# Nanobody mutations against an Oscillospiraceae PqqD family protein

The target is a PqqD family protein from an Oscillospiraceae bacterium.

Target sequence: MKLKYNFVMNKVADKTVAVAVGDDLANFGGFIKMNDTGAFIFGLLKKDITKEEIINAVMNEYEGVTKPEAEASVSEFLDQLKQSDVIE

Starting nanobody, numbered sequentially along the chain: QVQLVESGGGLVQAGGSLRLSCAASGSTFSIDLYGWYRQAPGKERELVAAILVSSGSTYYADSVKGRFTISRDNAKNTVYLQMNSLKPEDTAVYYCAAVLEDDILGYWGQGTQVTVSS

This is the structural model for those sequences.
């Protein structure tokens, strides 16, 4: 799975906002707000990646996160992105 | 549902000033972040300034730091962009943006044209 569009990301305090660039803005006119964990996952989705690889990357980046917790958090964020039609 | 209406755009000479307003209406109670974006013909839409409602923390693009100020009226659902020392490079359509606390997708206004002549 990967992002359908190319995005530019800007950090605003503890939030990150993303807007599609180039011709992709005509196809996706919304912008996306996310927290730091979401921004980490979003960055991984710039390349084709599996859900399991994302879960492992989250566990490696964040101390004290169990696999069930990472799986739940990753699944919730990916579902939000799918609902927003921004991943393949 | 939230609606955003920008105003205050227009034609101004280089070195001049404009103040943009963005009035939010509808279910505005949970707006978490306001932003101002701009897009010039043939260029990418870029974040110019943003403000978090909860903390008042602000962001400015490097190209506008020291010249532009974002602010919010506490008594109104209105955000402002004060634009000083305007340059021809600031010519663009300016879009107000807002996102709710519990959503990841934001809302855009229809935009207001700012034209800075040399």
């Amino acid at each position: 799975m990967k992002l359908k569009y190319n995005f530019v990301m800007n950090k605003v305090a503890d939030k990150t906002v993303a807007v599609a660039v180039g011709d992709d803005l005509a196809n996706f006119g919304g912008f996306i707000k996310m927290n730091d964990t979401g921004a980490f996952i979003f960055g991984l989705l710039k390349k084709d990646i599996t859900k399991e690889e994302i879960i492992n990357a989250v566990m490696n980046e964040y101390e004290g996160v169990t696999k069930p917790e990472a799986e739940a958090s990753v699944s919730e964020f990916l579902d939000q992105l799918k609902q927003s039609d921004v991943i393949e | 549902q939230v609606q955003l209406v920008e105003s205050g755009g227009g034609l101004v000479q280089a070195g001049g000033s404009l103040r943009l307003s963005c009035a939010a209406s509808g279910s505005t109670f949970s707006i978490d972040l306001y932003g101002w974006y701009r897009q010039a013909p043939g260029k990418e839409r870029e974040l110019v300034a943003a403000i978090l409602v909860s903390s008042g923390s602000t962001y400015y693009a490097d190209s506008v730091k020291g010249r532009f100020t974002i602010s919010r009226d506490n008594a109104k659902n209105t955000v402002y962009l004060q634009m000083n020392s305007l340059k021809p490079e600031d010519t663009a359509v300016y879009y107000c943006a807002a996102v709710l606390e519990d959503d990841i997708l934001g809302y855009w206004g229809q935009g207001t044209q700012v034209t800075v002549s040399s």

All structures and binding changes here are computed predictions, not laboratory measurements.

## 1. Y59F, A98L and I104V

The binder bearing Y59F, A98L and I104V is predicted to stick to the target about as well as the starting design, which is kept. In CDR2, losing the Tyr59 hydroxyl removes a hydrogen bond to target Asn10, while the ring still rests on target Val12. In CDR3, Leu98 only grazes target Phe31, as alanine does. Val104 preserves isoleucine's packing against target Ile32 and Gln80 and its main-chain hydrogen bond with target Lys33. The Asn10 bond seems dispensable, at least in this combination.

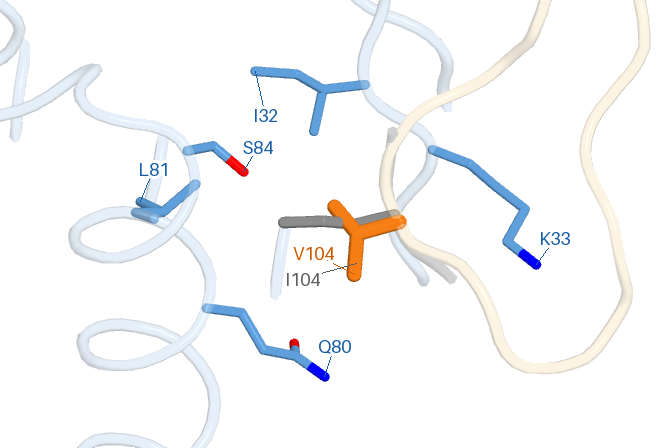
I104V beside target Ile32, Lys33 and Gln80, with the old side chain gray, the new one orange and target residues blue. In every panel, a dashed line is a polar contact in that particular model; a bond that most other predictions lack is treated as absent in the text.

## 2. V99D, L100F and L105S

Variant V99D/L100F/L105S behaves in the model as a severely compromised binder, with no reliable placement on the target. Before mutation, CDR3's Val99 lies against target Phe31 and Lys33, Leu105 lies against target Phe28 and Ser84, and Leu100 hardly reaches target Lys33. Putting polar groups beside both phenylalanines plausibly spoils hydrophobic packing, though no single mutation can be blamed.

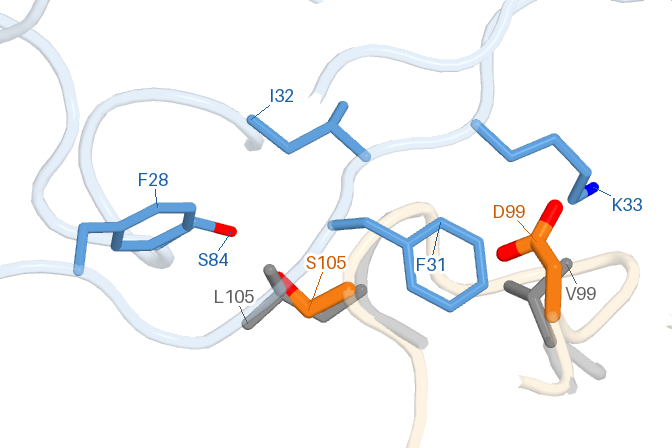
L105S and V99D laid onto the earlier design's pose, near target Phe28, Phe31, Lys33 and Ser84.

## 3. G106M

Flag on G106M: a large predicted affinity loss. Gly106 in CDR3 makes a main-chain hydrogen bond with target Phe31, whereas the methionine variant cannot be positioned with confidence. A side chain here may crowd the two backbones apart.

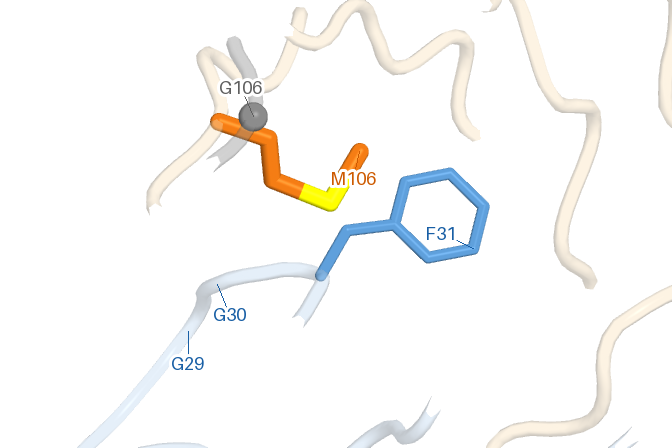
G106M with target Gly29, Gly30 and Phe31.

## 4. D32I

Bottom line on D32I: much poorer predicted binding. Asp32 in CDR1 forms a salt bridge with target Lys33. Isoleucine cannot pair with that positive charge, which probably explains why the modelled complex becomes uncertain.

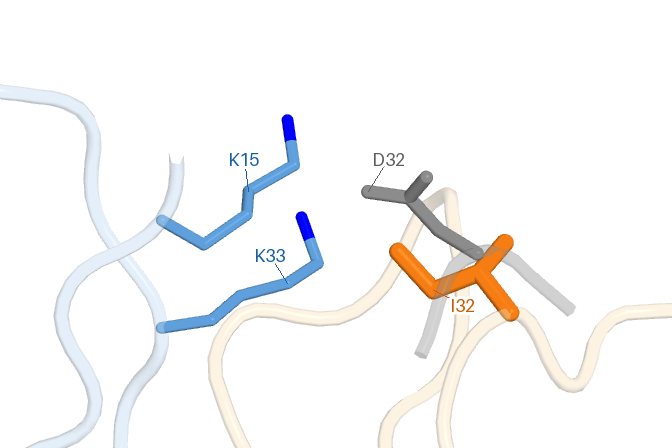
D32I with target Lys15 and Lys33.

## 5. A98F

Status of A98F: predicted affinity retained from the best design so far, which stays unchanged. Alanine and phenylalanine at this CDR3 position both merely brush target Phe31. The extra bulk apparently finds no target surface to cover.

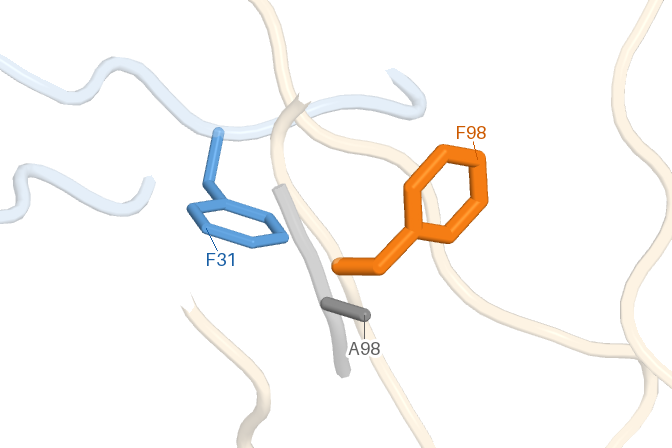
A98F with target Phe31.

## 6. V99P

The binder bearing V99P is expected to stick less well than the best design so far. Valine's contacts from CDR3 to target Phe31 and Lys33 give way to an unresolved binding mode. Proline is also nonpolar, but it restricts the backbone and lacks an amide hydrogen, so it may distort this stretch.

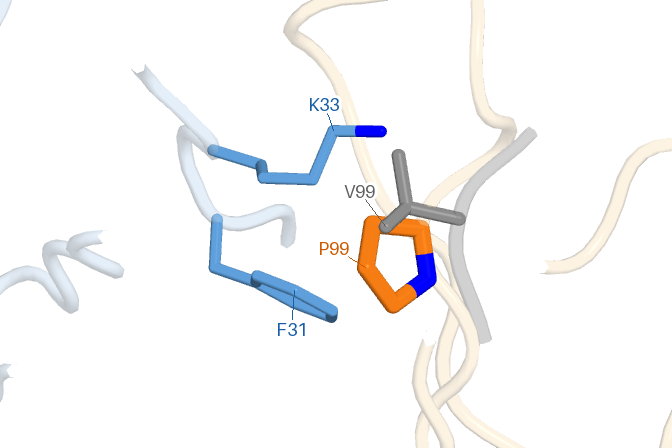
V99P with target Phe31 and Lys33.

## 7. L52Y

Variant L52Y is modelled as a weaker binder, without a dependable orientation. Leu52 in CDR2 sits lightly against the target segment from Val12 to Lys15. A larger, stiffer ring may not fit there, but such faint contacts do not establish the cause.

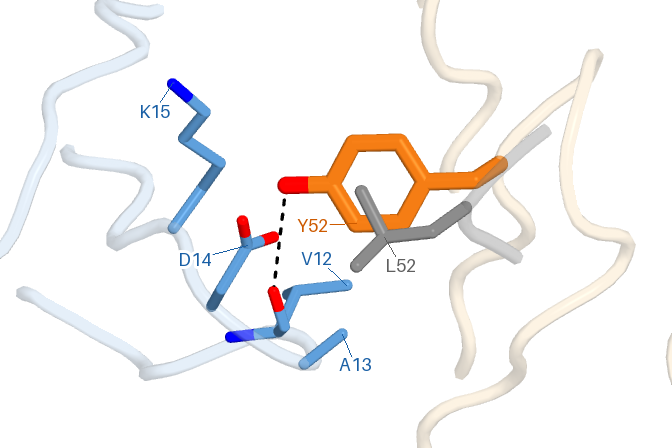
L52Y with target Val12, Ala13, Asp14 and Lys15.

## 8. T28I

Flag on T28I: probably no change in predicted affinity. Neither threonine nor isoleucine at this CDR1 position makes lasting contact with the target, so the added hydrophobicity has no evident partner. The starting design remains the best so far.

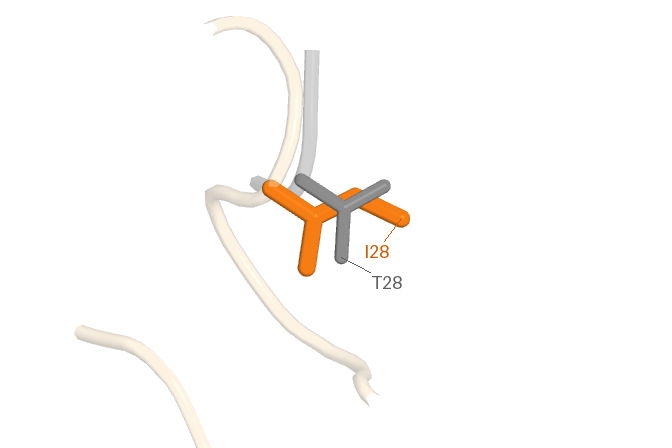
T28I, with no target residue close enough to be drawn.

## 9. Y59R, G106D and Y107R

Bottom line on Y59R, G106D and Y107R: far poorer computed binding, and no trustworthy complex. Charged residues replace Tyr59, which contacts target Asn10 and Val12, and the CDR3 pair Gly106 and Tyr107, which respectively bond to and skim target Phe31. Given step 3, losing the glycine could be enough, although the arginines may contribute.

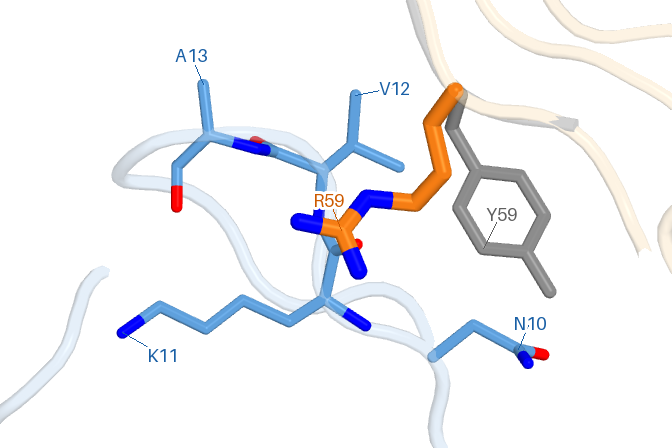
Y59R laid onto the earlier design's pose, near target Asn10, Lys11, Val12 and Ala13.

## 10. L33V

Status of L33V: predicted affinity diminished versus the best design so far. The binder's Leu33, in CDR1, covers target Val12 and Val17, while valine leans on target Lys33 instead. The shorter side chain seems unable to reach the hydrophobic patch on the target's strands.

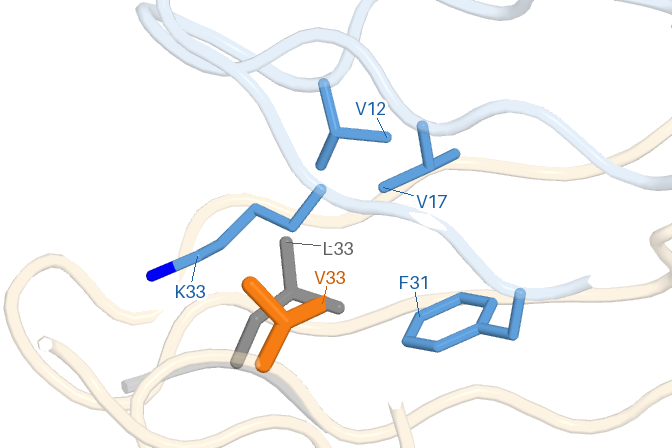
L33V with target Val12, Val17, Phe31 and Lys33.

## 11. D32E, D103E and Y107K

The binder bearing D32E, D103E and Y107K is predicted to stick better and becomes the best design so far. Where Asp32 pairs only with target Lys33, the longer Glu32 forms salt bridges with both Lys15 and Lys33. In CDR3, Glu103 gains a backbone hydrogen bond to target Lys33, which aspartate scarcely contacts. Lys107 stays as marginal to target Phe31 as tyrosine. The new polar contacts are a plausible source of the gain, but this step cannot divide the credit.

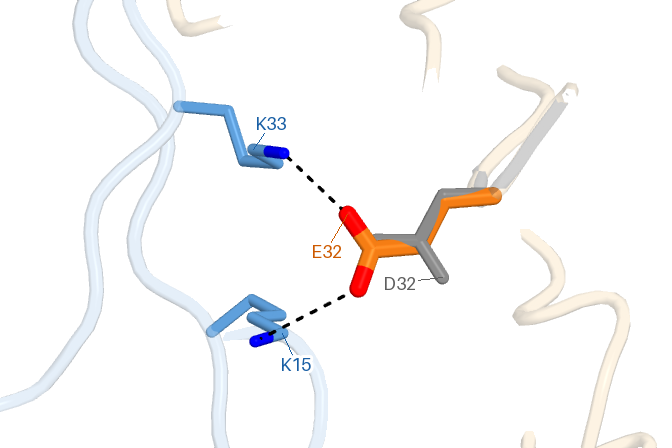
D32E with target Lys15 and Lys33.

## 12. G106P

Variant G106P behaves as a badly compromised binder in the prediction. Glycine's main-chain bond with target Phe31 is replaced by no well-defined arrangement. Proline adds bulk, limits backbone angles and removes the amide hydrogen, any of which could disrupt the pairing.

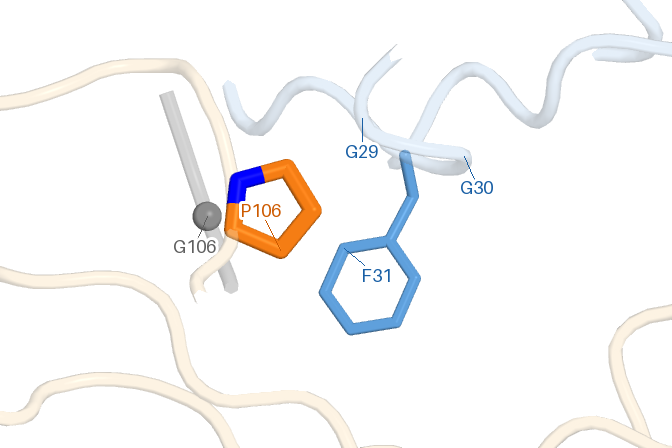
G106P with target Gly29, Gly30 and Phe31.

## 13. L100G

Flag on L100G: a predicted affinity gain, so the mutation is carried forward. By now CDR3's Leu100 has a backbone hydrogen bond to target Lys33, and glycine keeps it. Elsewhere, binder Leu33 loses its packing on target Val12, and framework Trp108 loses its packing and hydrogen bond with target Gly29. These contacts do not explain the improvement, though glycine may let the loop settle with less strain.

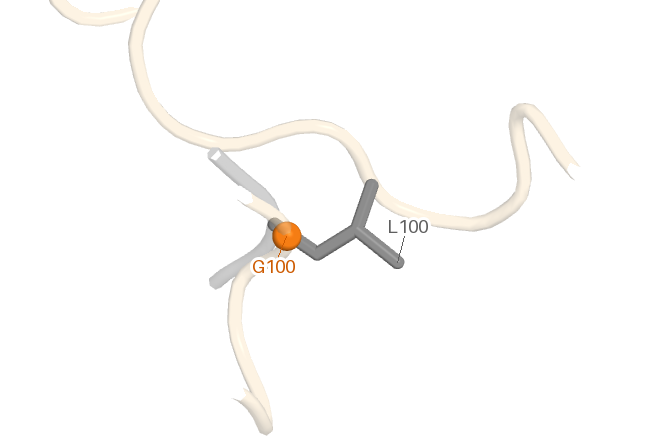
L100G, with no target residue near enough to be shown.

## 14. L33Y

Bottom line on L33Y: improved predicted binding, making this the best design so far. At this point binder Leu33 has only glancing contact with target Val12, Val17 and Lys33. Tyrosine packs against Val12 and Val17 and extends to target Phe31. Together with the valine in step 10, this suggests that the patch rewards a large side chain able to span it.

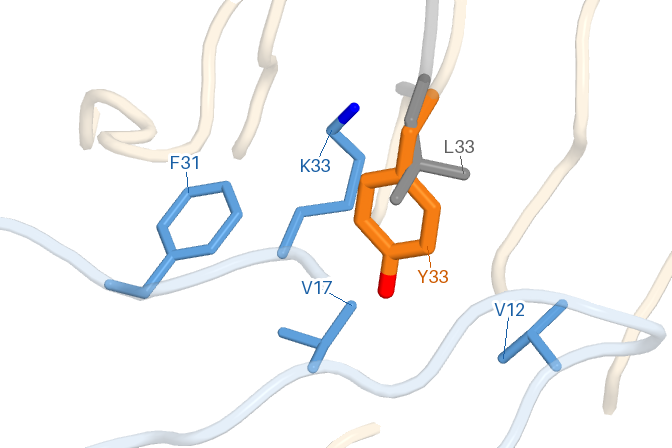
L33Y with target Val12, Val17, Phe31 and Lys33.

## 15. G100D, D102G and G106L

Status of G100D, D102G and G106L: expected affinity sharply diminished, with the binder's position left in doubt. In the unmutated CDR3, Gly100 bonds through its backbone to target Lys33, Asp102 just reaches target Gln80, and Gly106 pairs with target Phe31. Earlier steps make Leu106 the likeliest cause, but the other mutations are not tested alone.

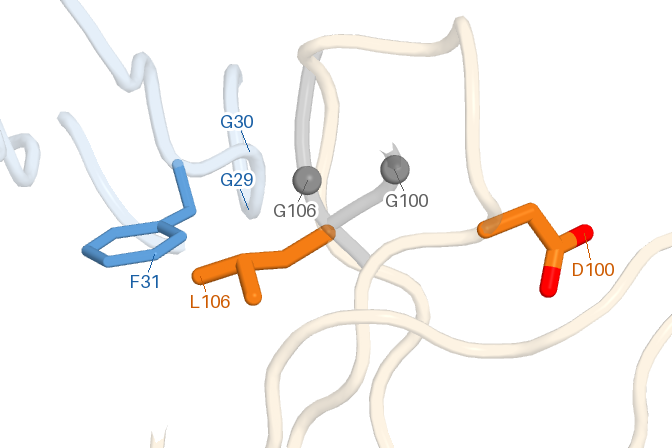
G106L and G100D, with target Gly29, Gly30 and Phe31.

## 16. G106N

The binder bearing G106N is predicted to stick far less well than the best design so far. No convincing complex preserves glycine's bond to target Phe31. Asparagine can often adopt backbone angles typical of glycine, so its poor showing hints that lack of room matters here.

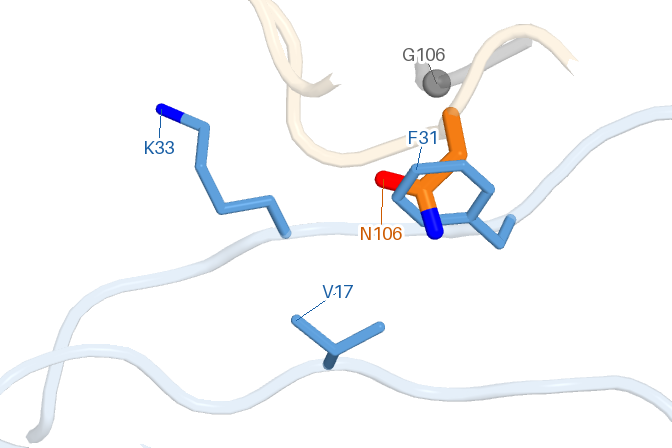
G106N laid onto the earlier design's pose, near target Val17, Phe31 and Lys33.

## 17. G106S

Variant G106S is computed to be a much weaker binder, again with no settled placement. Even this small side chain appears incompatible with the close approach of Gly106 to the backbone of target Phe31. Large, small, polar and nonpolar replacements all fare similarly, which points to a need for glycine itself.

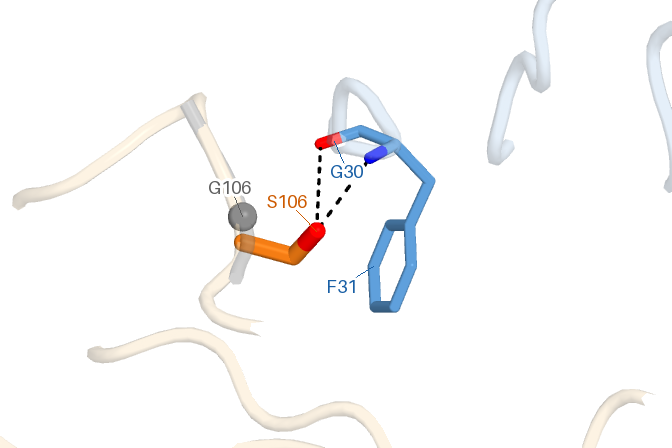
G106S with target Gly30 and Phe31.

## 18. L105P

Flag on L105P: a steep fall in predicted affinity. Leu105 nestles against target Phe28 and Ser84, while the proline variant yields no credible docking. Proline probably both shortens that hydrophobic contact and bends CDR3 between residues 104 and 106, whose backbones bond to the target's strand.

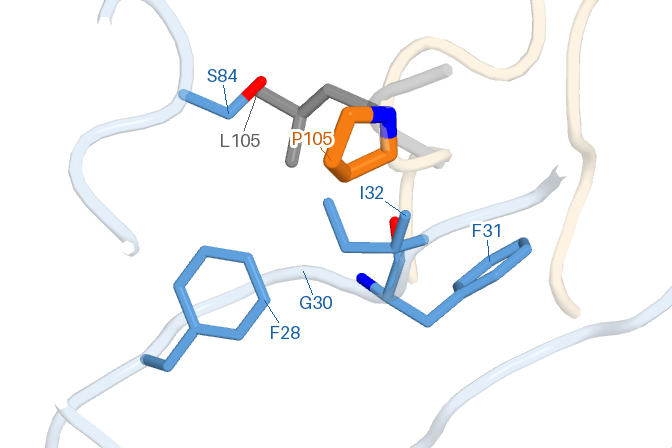
L105P laid onto the earlier design's pose, near target Phe28, Phe31, Ile32 and Ser84.

## 19. K107Y

Bottom line on K107Y: poorer predicted binding, so lysine stays. This reversal of one mutation from step 11 shows that Lys107 is favored over tyrosine in the current design. Both residues make only fleeting contact with target Phe31, so direct contacts leave the preference unexplained.

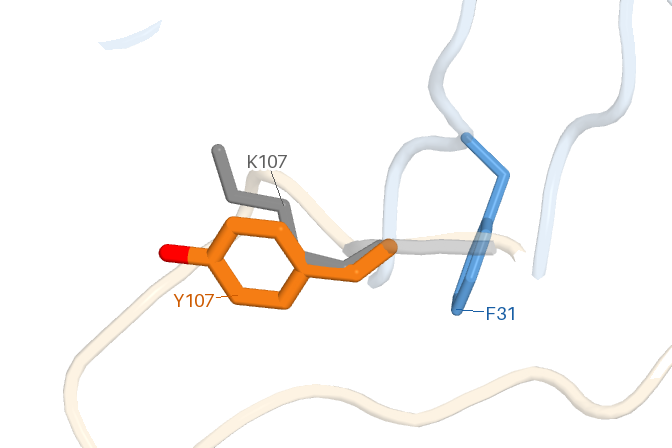
K107Y with target Phe31.

## The final design and what the target favors

The best design overall comes from step 14 and carries D32E, L33Y, L100G, D103E and Y107K. Its predicted binding is far better than that of the starting nanobody, and its interface is modelled with confidence.

Final sequence: QVQLVESGGGLVQAGGSLRLSCAASGSTFSIEYYGWYRQAPGKERELVAAILVSSGSTYYADSVKGRFTISRDNAKNTVYLQMNSLKPEDTAVYYCAAVGEDEILGKWGQGTQVTVSS

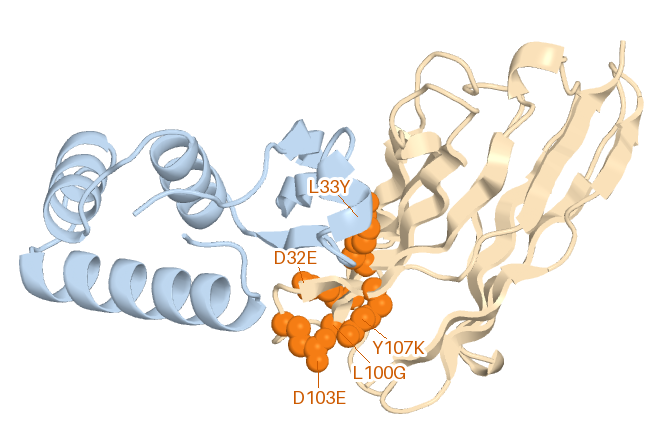
The whole final complex, with the target pale blue, the binder pale orange and side chains that differ from the start as orange spheres.

The predictions favor a CDR3 that pairs its backbone with the target strand running from Phe31 to Lys33. Binder Ile104 and Gly106 make those hydrogen bonds, and every variant replacing Gly106 fares far worse. Nonpolar side chains surround this pairing: Val99 against target Phe31 and Lys33, Ile104 against target Ile32, Gln80 and Leu81, and Leu105 against target Phe28 and Ser84. Valine appears tolerated at binder position 104, and glycine is preferred to leucine at 100.

In CDR1, the predictions favor an acid at position 32, where glutamate reaches target Lys15 and Lys33, and a large aromatic at position 33 to cover target Val12, Val17 and Phe31. Target Lys33 also bonds to the backbones of binder Gly100, Glu101 and Glu103. Lysine is preferred to tyrosine at binder position 107, for unclear reasons.

The framework supplies further contacts, though no step tests them: Tyr37 and Trp108 on target Val19, Trp108 also on target Gly30 and Phe31, Glu44 on target Val21 and Gly22, Arg45 on target Leu25, and Leu47 on target Asn10.

On the binder, the predictions argue against any side chain at 106, proline at 99 or 105, loss of the charge at 32, a shorter residue at 33 and tyrosine at 52. Polar residues at 99 and 105 also look unfavorable, though they are tried only together and alongside L100F. Added hydrophobic bulk at 28 or 98 brings no predicted benefit.